Interviewer: A lysine on a loop of the target lies against both the framework and CDR3 of the starting nanobody. The target is serine acetyltransferase from Prosthecochloris, and both chains are numbered sequentially, without an antibody scheme.

Target sequence: MGLLKDIRSDLTTYNGKWGEQGFWVMLVYRYGRWRYTIQNGIVRKPFSLLYHVSYKMVQIMTGIELPCEVPVGKNFRIDHFGDIIISGYASFGDNCIIRNGVTVGLKNIEDKTAPRIGNNVNIGAGAKILGNIKIGDNVDIGANAVVITSVPNNSIAVGIPARILKKGPRN

Starting nanobody: QVQLQESGGGLVQAGGSLRLSCKASGIGFSVHLFTWYRQAPGKERELVALIDRRGTPNTVDSVKGRFTISRDNVQNTVYLEMNNLKPEDTAVYYCNALTRKGAISYWGQGTQVTVSS

Here is the predicted structure of the unmutated complex.
């Protein structure tokens, strides 16, 4: 439950570049989750106010919406910024990368199940990942791809709608 | 309450044209992503086209060059201009609007497009 440990780990993920907007988003994200370790709701209330103000400021400055209720794994990297929208019902595994213009959202309001994204998923700029689907481990999602079906492990998803291709060996 | 109203469907001869529209109301400012889907009898609903808030259009290969998607952010309306229609384009066409807040999608009721030989 170490907020400073998590922040330090995130800073390492961004190569010490504390000025990157993705790091600012992760800072607010980590603070947001940490405040729920405060069990007393009255004591937590000033921290929650600070979170909501900080979230709004970062969202305005970066165009990135990453709600603190979204589970993300280790080494979560946001490359570039602008127009990134992630549903609170989504989840990410370890070592995922997202870029500007990525949308991870619901396909139907009644089905409050958003994409579940595995480990080592590299998501290209402008990709749309929509609905009650699973993205497996070691997946590359091409720029501007529209992914509306589940993607198995070790795959490449490209195109509109995305075609699923098997990854070749990486030397 | 968010409501999507599709219009512009109907019966048309092969080679003809139709312009579908879908107006989203109850969504404050601009819709983040508009998408058109279609569902032919006995088939699953399939993606046709989408357009983001910046106006970047994308269409599937099967209708590329025949269908054009556009949007009016002030009116929160998306259009699908369908040219050189073929009997295989016969389907119910559905509008989907994804909001920025919550990344939540809403569906219209659908509009029938019938292309006769």
């Amino acid at each position: 439950m170490g907020l400073l440990k998590d922040i330090r780990s995130d800073l390492t993920t961004y190569n010490g570049k504390w000025g990157e907007q993705g790091f600012w988003v992760m800072l607010v994200y980590r603070y947001g989750r940490w405040r729920y370790t405060i069990q007393n709701g009255i004591v937590r209330k000033p921290f929650s106010l600070l979170y909501h103000v900080s979230y709004k400021m970062v969202q305005i400055m970066t165009g990135i919406e990453l709600p603190c209720e979204v589970p993300v794994g280790k080494n979560f990297r946001i490359d570039h910024f602008g127009d990134i929208i992630i549903s609170g019902y989504a989840s990410f595994g370890d070592n995922c990368i997202i870029r500007n213009g990525v949308t991870v959202g619901l396909k139907n309001i009644e089905d409050k199940t958003a994409p579940r994204i595995g480990n080592n998923v590299n998501i290209g700029a402008g990709a749309k990942i929509l609905g009650n689907i699973k993205i497996g481990d070691n997946v590359d999602i091409g720029a501007n791809a529209v992914v509306i079906t589940s993607v198995p492990n070790n795959s490449i998803a490209v195109g509109i709608p995305a075609r699923i291709l098997k990854k070749g060996p990486r030397n | 309450q968010v409501q999507l109203q599709e219009s512009g469907g109907g019966l048309v001869q092969a080679g003809g044209s139709l312009r579908l529209s879908c107006k989203a109301s109850g969504i404050g400012f601009s819709v983040h992503l508009f998408t058109w889907y279609r569902q032919a009898p006995g088939k699953e609903r399939e993606l046709v086209a989408l357009i983001d808030r910046r106006g970047t259009p994308n269409t599937v290969d099967s209708v590329k060059g025949r269908f054009t998607i556009s949007r009016d952010n002030v009116q929160n309306t998306v259009y699908l201009e369908m040219n050189n229609l073929k009997p295989e384009d016969t389907a119910v066409y559905y509008c989907n609007a994804l909001t920025r807040k919550g990344a939540i999608s809403y569906w219209g009721q659908g509009t029938q497009v019938t292309v006769s030989s």

How is that lysine held?

Designer: The target's K107 rests against the binder's Y37, S105 and W107. Every structure and binding effect here is computed, and only experiments could confirm them. The starting nanobody is our template until a mutant beats it.

Interviewer: What does L to D at position 33, in CDR1, do?

Designer: It comes out far behind in the prediction. L33 lies against the target's K128, while the mutant has no reliable pose. Aspartate might seem a natural partner for lysine, but this spot probably wants nonpolar contact with the lysine's hydrocarbon stem.

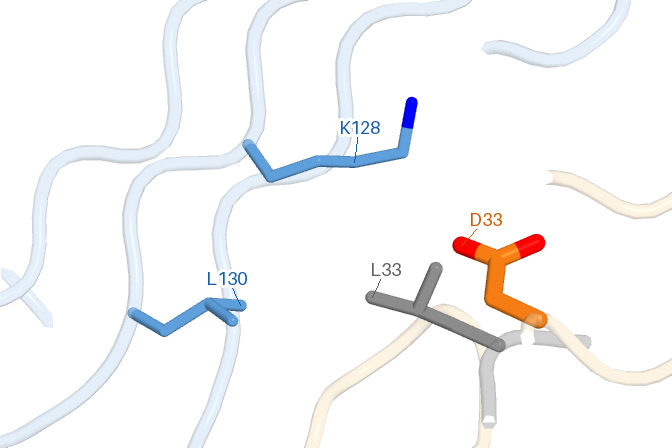
L to D at position 33 near the target's K128 and L130, with the old side chain gray, the new one orange and target residues blue. Each close-up shows one of several predicted models, with close polar atoms joined by dashes; the discussion ignores those that don't recur across predictions.

Interviewer: And A to W at position 103 with S to M at 105, in CDR3?

Designer: The pair is predicted to be very harmful. In the template, A103 touches the target's S87, and both residues hydrogen-bond to the target loop spanning L106 to I109. The mutant cannot be placed confidently. Added bulk may push the backbones apart, though either change could be responsible.

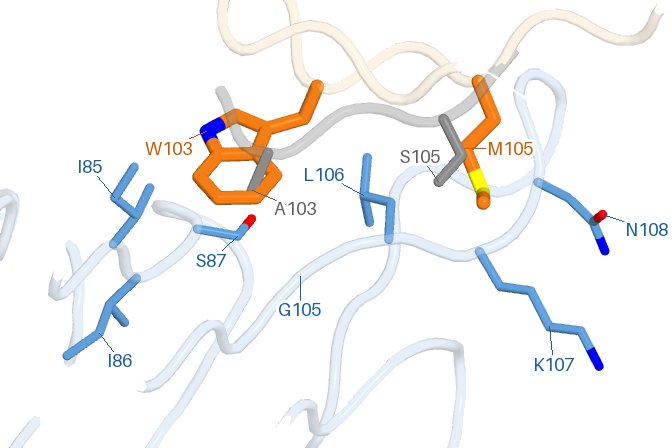
A to W at position 103 and S to M at 105, near the target's S87, L106 and K107.

Interviewer: L to T at position 98, also in CDR3?

Designer: That falls far behind in the prediction. L98 sits against the target's T103, and no dependable pose emerges with threonine. Being shorter and more polar, it may leave that surface poorly covered.

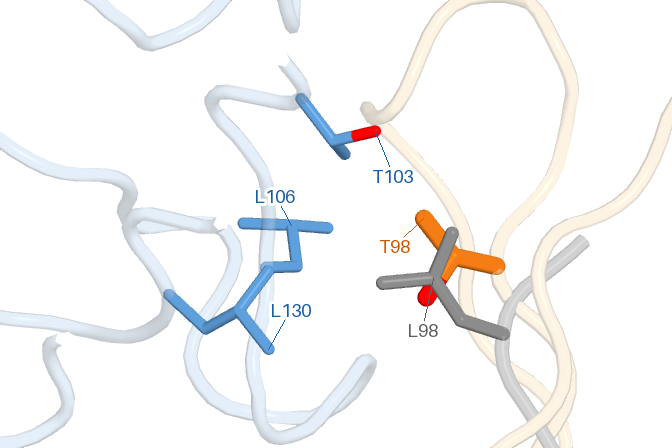
L to T at position 98, beside the target's T103, L106 and L130.

Interviewer: What about L to G at position 33?

Designer: Glycine is predicted to be very harmful, and the pose becomes uncertain. It removes the side chain that meets the target's K128 without adding charge, so losing nonpolar bulk could explain the aspartate result too.

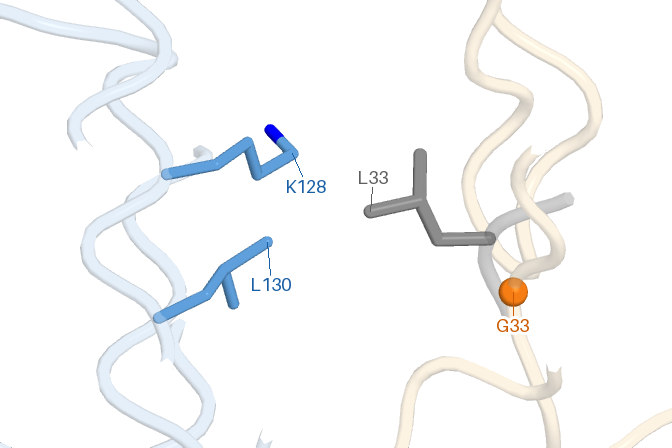
L to G at position 33, with the target's K128 and L130.

Interviewer: L to A at position 50, in CDR2, with I to V at 104, in CDR3?

Designer: This mutant comes out behind in the prediction. L50 touches the target's V146, and I104 the target's I109. Both changes trim hydrophobic side chains, but with no trustworthy pose and no separate mutants, I cannot apportion the cost.

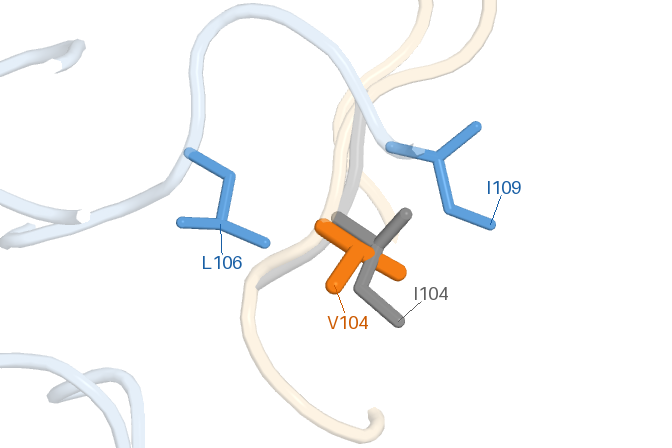
I to V at position 104, near the target's L106 and I109.

Interviewer: H to L at position 32, in CDR1, with I to H at 104?

Designer: Together they are predicted to be harmless, about level with the template, which stays. L32 keeps contact with the target's I85 but loses histidine's hydrogen bond to the target's T103. H104 reaches the target's L106 as well as I109. Elsewhere, the binder's D52 gains a salt bridge to K128 and its S105 a hydrogen bond to K107's backbone, while its R100 leaves I85. Gains and losses may cancel.

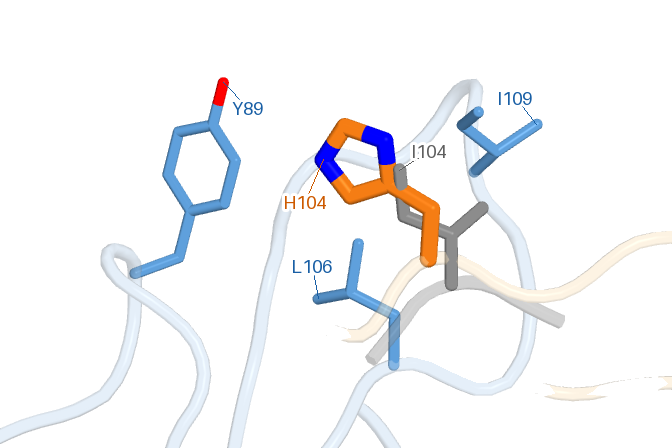
I to H at position 104, with the target's Y89, L106 and I109.

Interviewer: How does L to A at position 98 fare?

Designer: The prediction puts it far behind, with no convincing pose. Alanine is nonpolar but has little of leucine's reach toward the target's T103. Taken with threonine, that suggests size matters here.

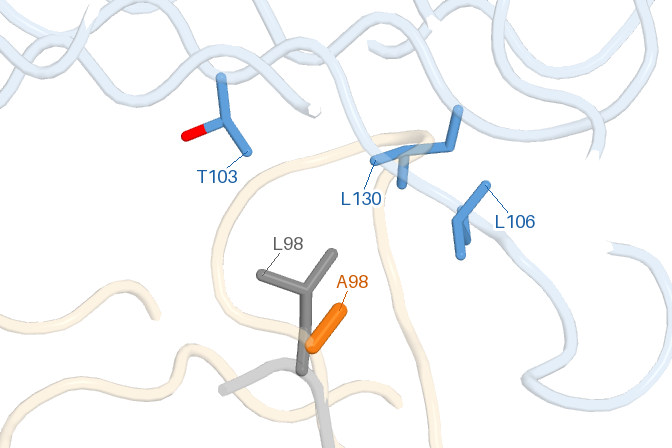
L to A at position 98, laid onto the template's pose near the target's T103, L106 and L130.

Interviewer: L to N at position 98 with A to G at 103?

Designer: That combination is predicted to be very harmful, and its placement is unresolved. Asparagine puts a polar amide where leucine meets the target's T103, and glycine removes the methyl group near the target's S87. The leucine's loss might suffice, but the effects are not separated.

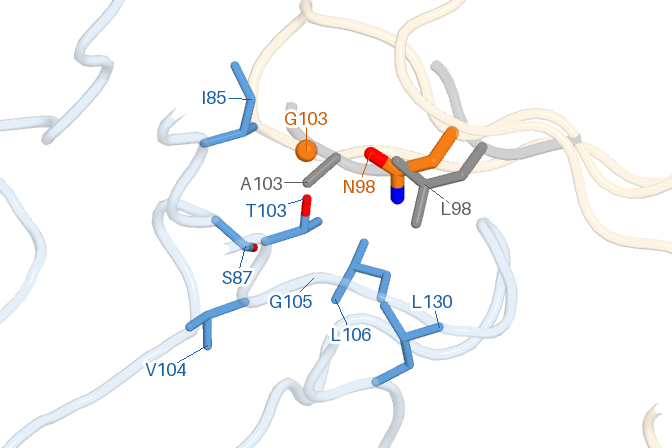
L to N at position 98 and A to G at 103, near the target's S87, T103 and L106.

Interviewer: A to E at position 103 with I to P at 104?

Designer: They come out behind in the prediction, without a reliable pose. Glutamate brings length and charge to where alanine meets the target's S87. Proline replaces the isoleucine against the target's I109 and constrains the backbone. Either could disturb the neighboring hydrogen bond to the target's L106.

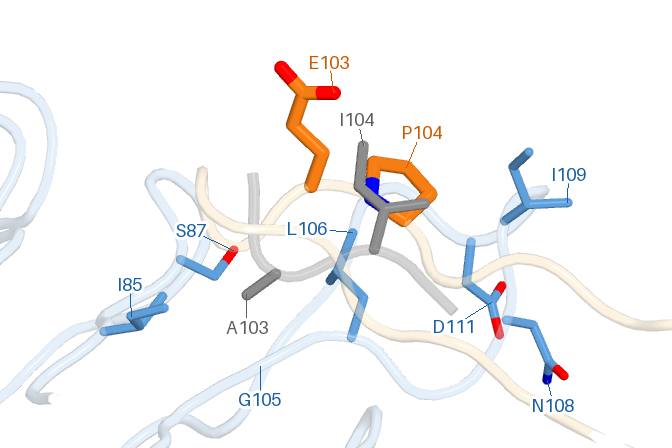
A to E at position 103 and I to P at 104, near the target's S87, L106 and I109.

Interviewer: And S to A at position 105 alone?

Designer: It is predicted to be helpful, and becomes the template. Alanine keeps the contact with the target's K107 and the backbone hydrogen bond to I109. Serine's bond to the target's L106 backbone disappears, as does the salt bridge from the binder's R54 to the target's D83. Those losses don't explain a gain; perhaps the hydroxyl costs more to bury than its bond repays.

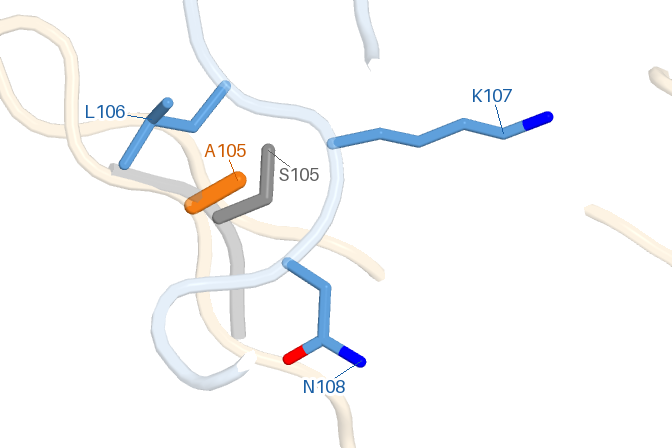
S to A at position 105, beside the target's L106, K107 and N108.

Interviewer: L to F at position 50?

Designer: Phenylalanine comes out behind the new template in the prediction. It retains leucine's contact with the target's V146 and also reaches I160. Extra contact need not mean a better fit, and the rigid ring may sit awkwardly.

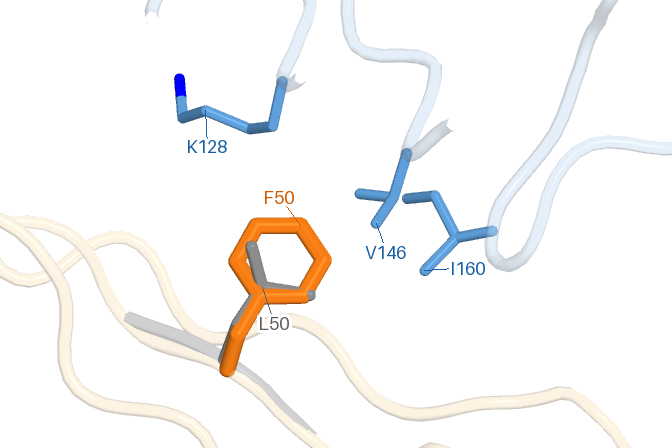
L to F at position 50, with the target's K128, V146 and I160.

Interviewer: I to P at position 104 with A to S at 105?

Designer: The predicted harm is large. In this template I104 touches the target's L106 and I109; proline keeps only I109. Serine restores its bond to L106's backbone but undoes a favorable change. Proline's rigidity may add to the cost, though it never appears alone.

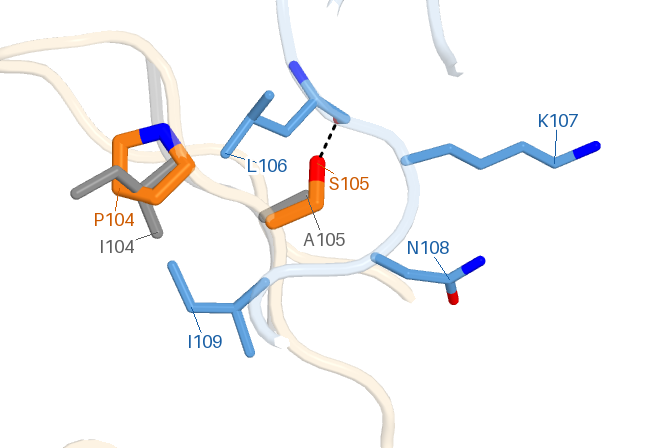
I to P at position 104 and A to S at 105, along the target's L106 to I109.

Interviewer: What about I to A at position 104?

Designer: This mutant comes out ahead in the prediction and takes over as template, carrying A105 along. Alanine also keeps only the target's I109, so losing L106 is not necessarily costly. The binder's R100 gains contact with the target's E65. A small side chain with an ordinary backbone may let CDR3 settle more comfortably.

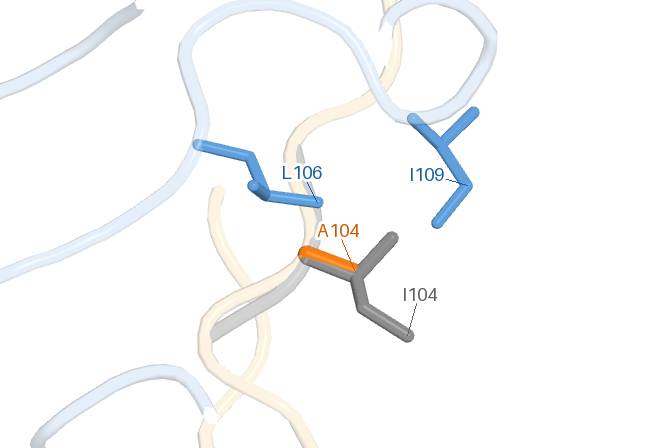
I to A at position 104, near the target's L106 and I109.

Interviewer: H to F at position 32 with Y to F at 106, in CDR3?

Designer: These land far behind in the prediction, with no credible pose. Phenylalanine cannot make H32's hydrogen bond to the target's T103, and at 106 it removes the hydroxyl from a ring resting on the target's I109. The earlier L32 mutant lacks that bond too yet holds level, so its loss alone is an unlikely explanation.

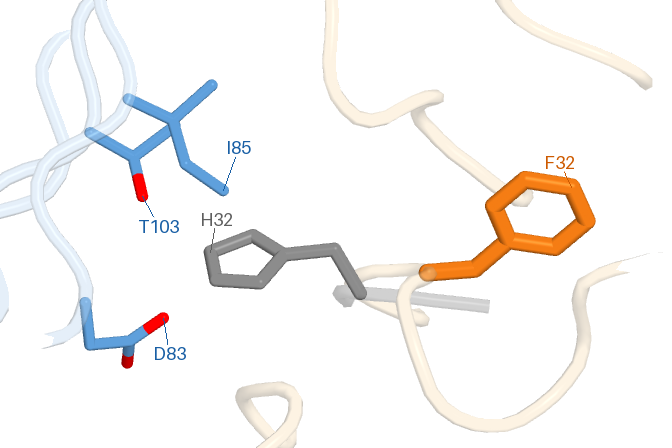
H to F at position 32, with the target's D83, I85 and T103.

Interviewer: L to I at both positions 33 and 50?

Designer: The pair is predicted to be helpful, and joins the template. I33 keeps the target's K128 and adds T103, while I50 stays on V146. The binder's H32 gains contact with the target's D83, and D52 forms a salt bridge to K128, though R100 no longer packs against E65. Isoleucine preserves nonpolar bulk in a different shape, which may fit better, but neither change can claim the credit alone.

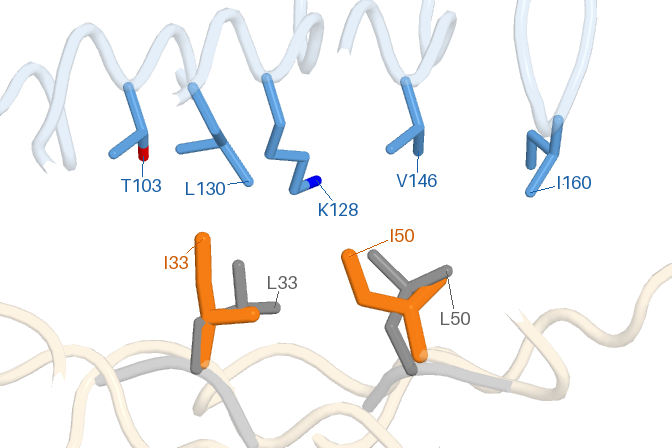
L to I at positions 33 and 50, near the target's T103, K128, L130, V146 and I160.

Interviewer: Which design is best overall?

Designer: That one, with I33, I50, A104 and A105. It comes out far ahead of the start in the prediction, with a confidently modelled interface.

Final nanobody: QVQLQESGGGLVQAGGSLRLSCKASGIGFSVHIFTWYRQAPGKERELVAIIDRRGTPNTVDSVKGRFTISRDNVQNTVYLEMNNLKPEDTAVYYCNALTRKGAAAYWGQGTQVTVSS

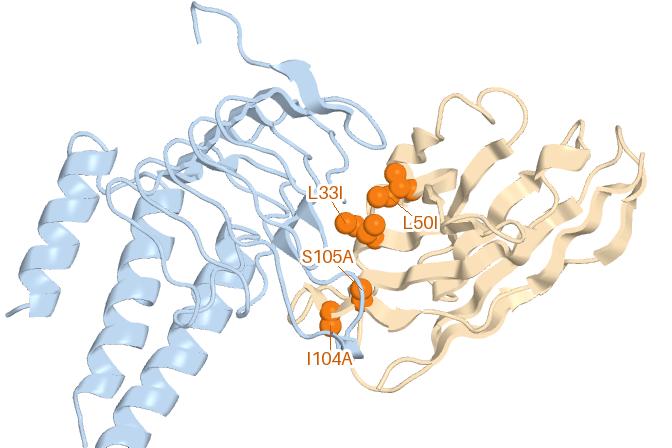
The final complex, with the target pale blue, the binder pale orange and the changed side chains as orange spheres.

Interviewer: So what does this target want from a binder?

Designer: The predictions favor medium-sized aliphatic side chains at binder positions 33, 50 and 98, against the target's K128, V146 and T103. They favor alanines at 103 to 105, where CDR3 pairs backbone to backbone with the target's L106 and I109. The best model also keeps the binder's Y37 and W107 on the target's K107, Y106 on I109, H32 bonded to T103, and L47, N58 and V60 over the I160 and P161 patch. Its salt bridges link the binder's D52 to K128, R54 to D83, and R100 to E65 and D83.

The predictions disfavor aspartate or glycine at 33, shorter side chains at 98 and phenylalanine at 50. Bulk at 103 or 105, proline at 104 and phenylalanine at 32 or 106 also look risky, though that evidence comes only from paired changes.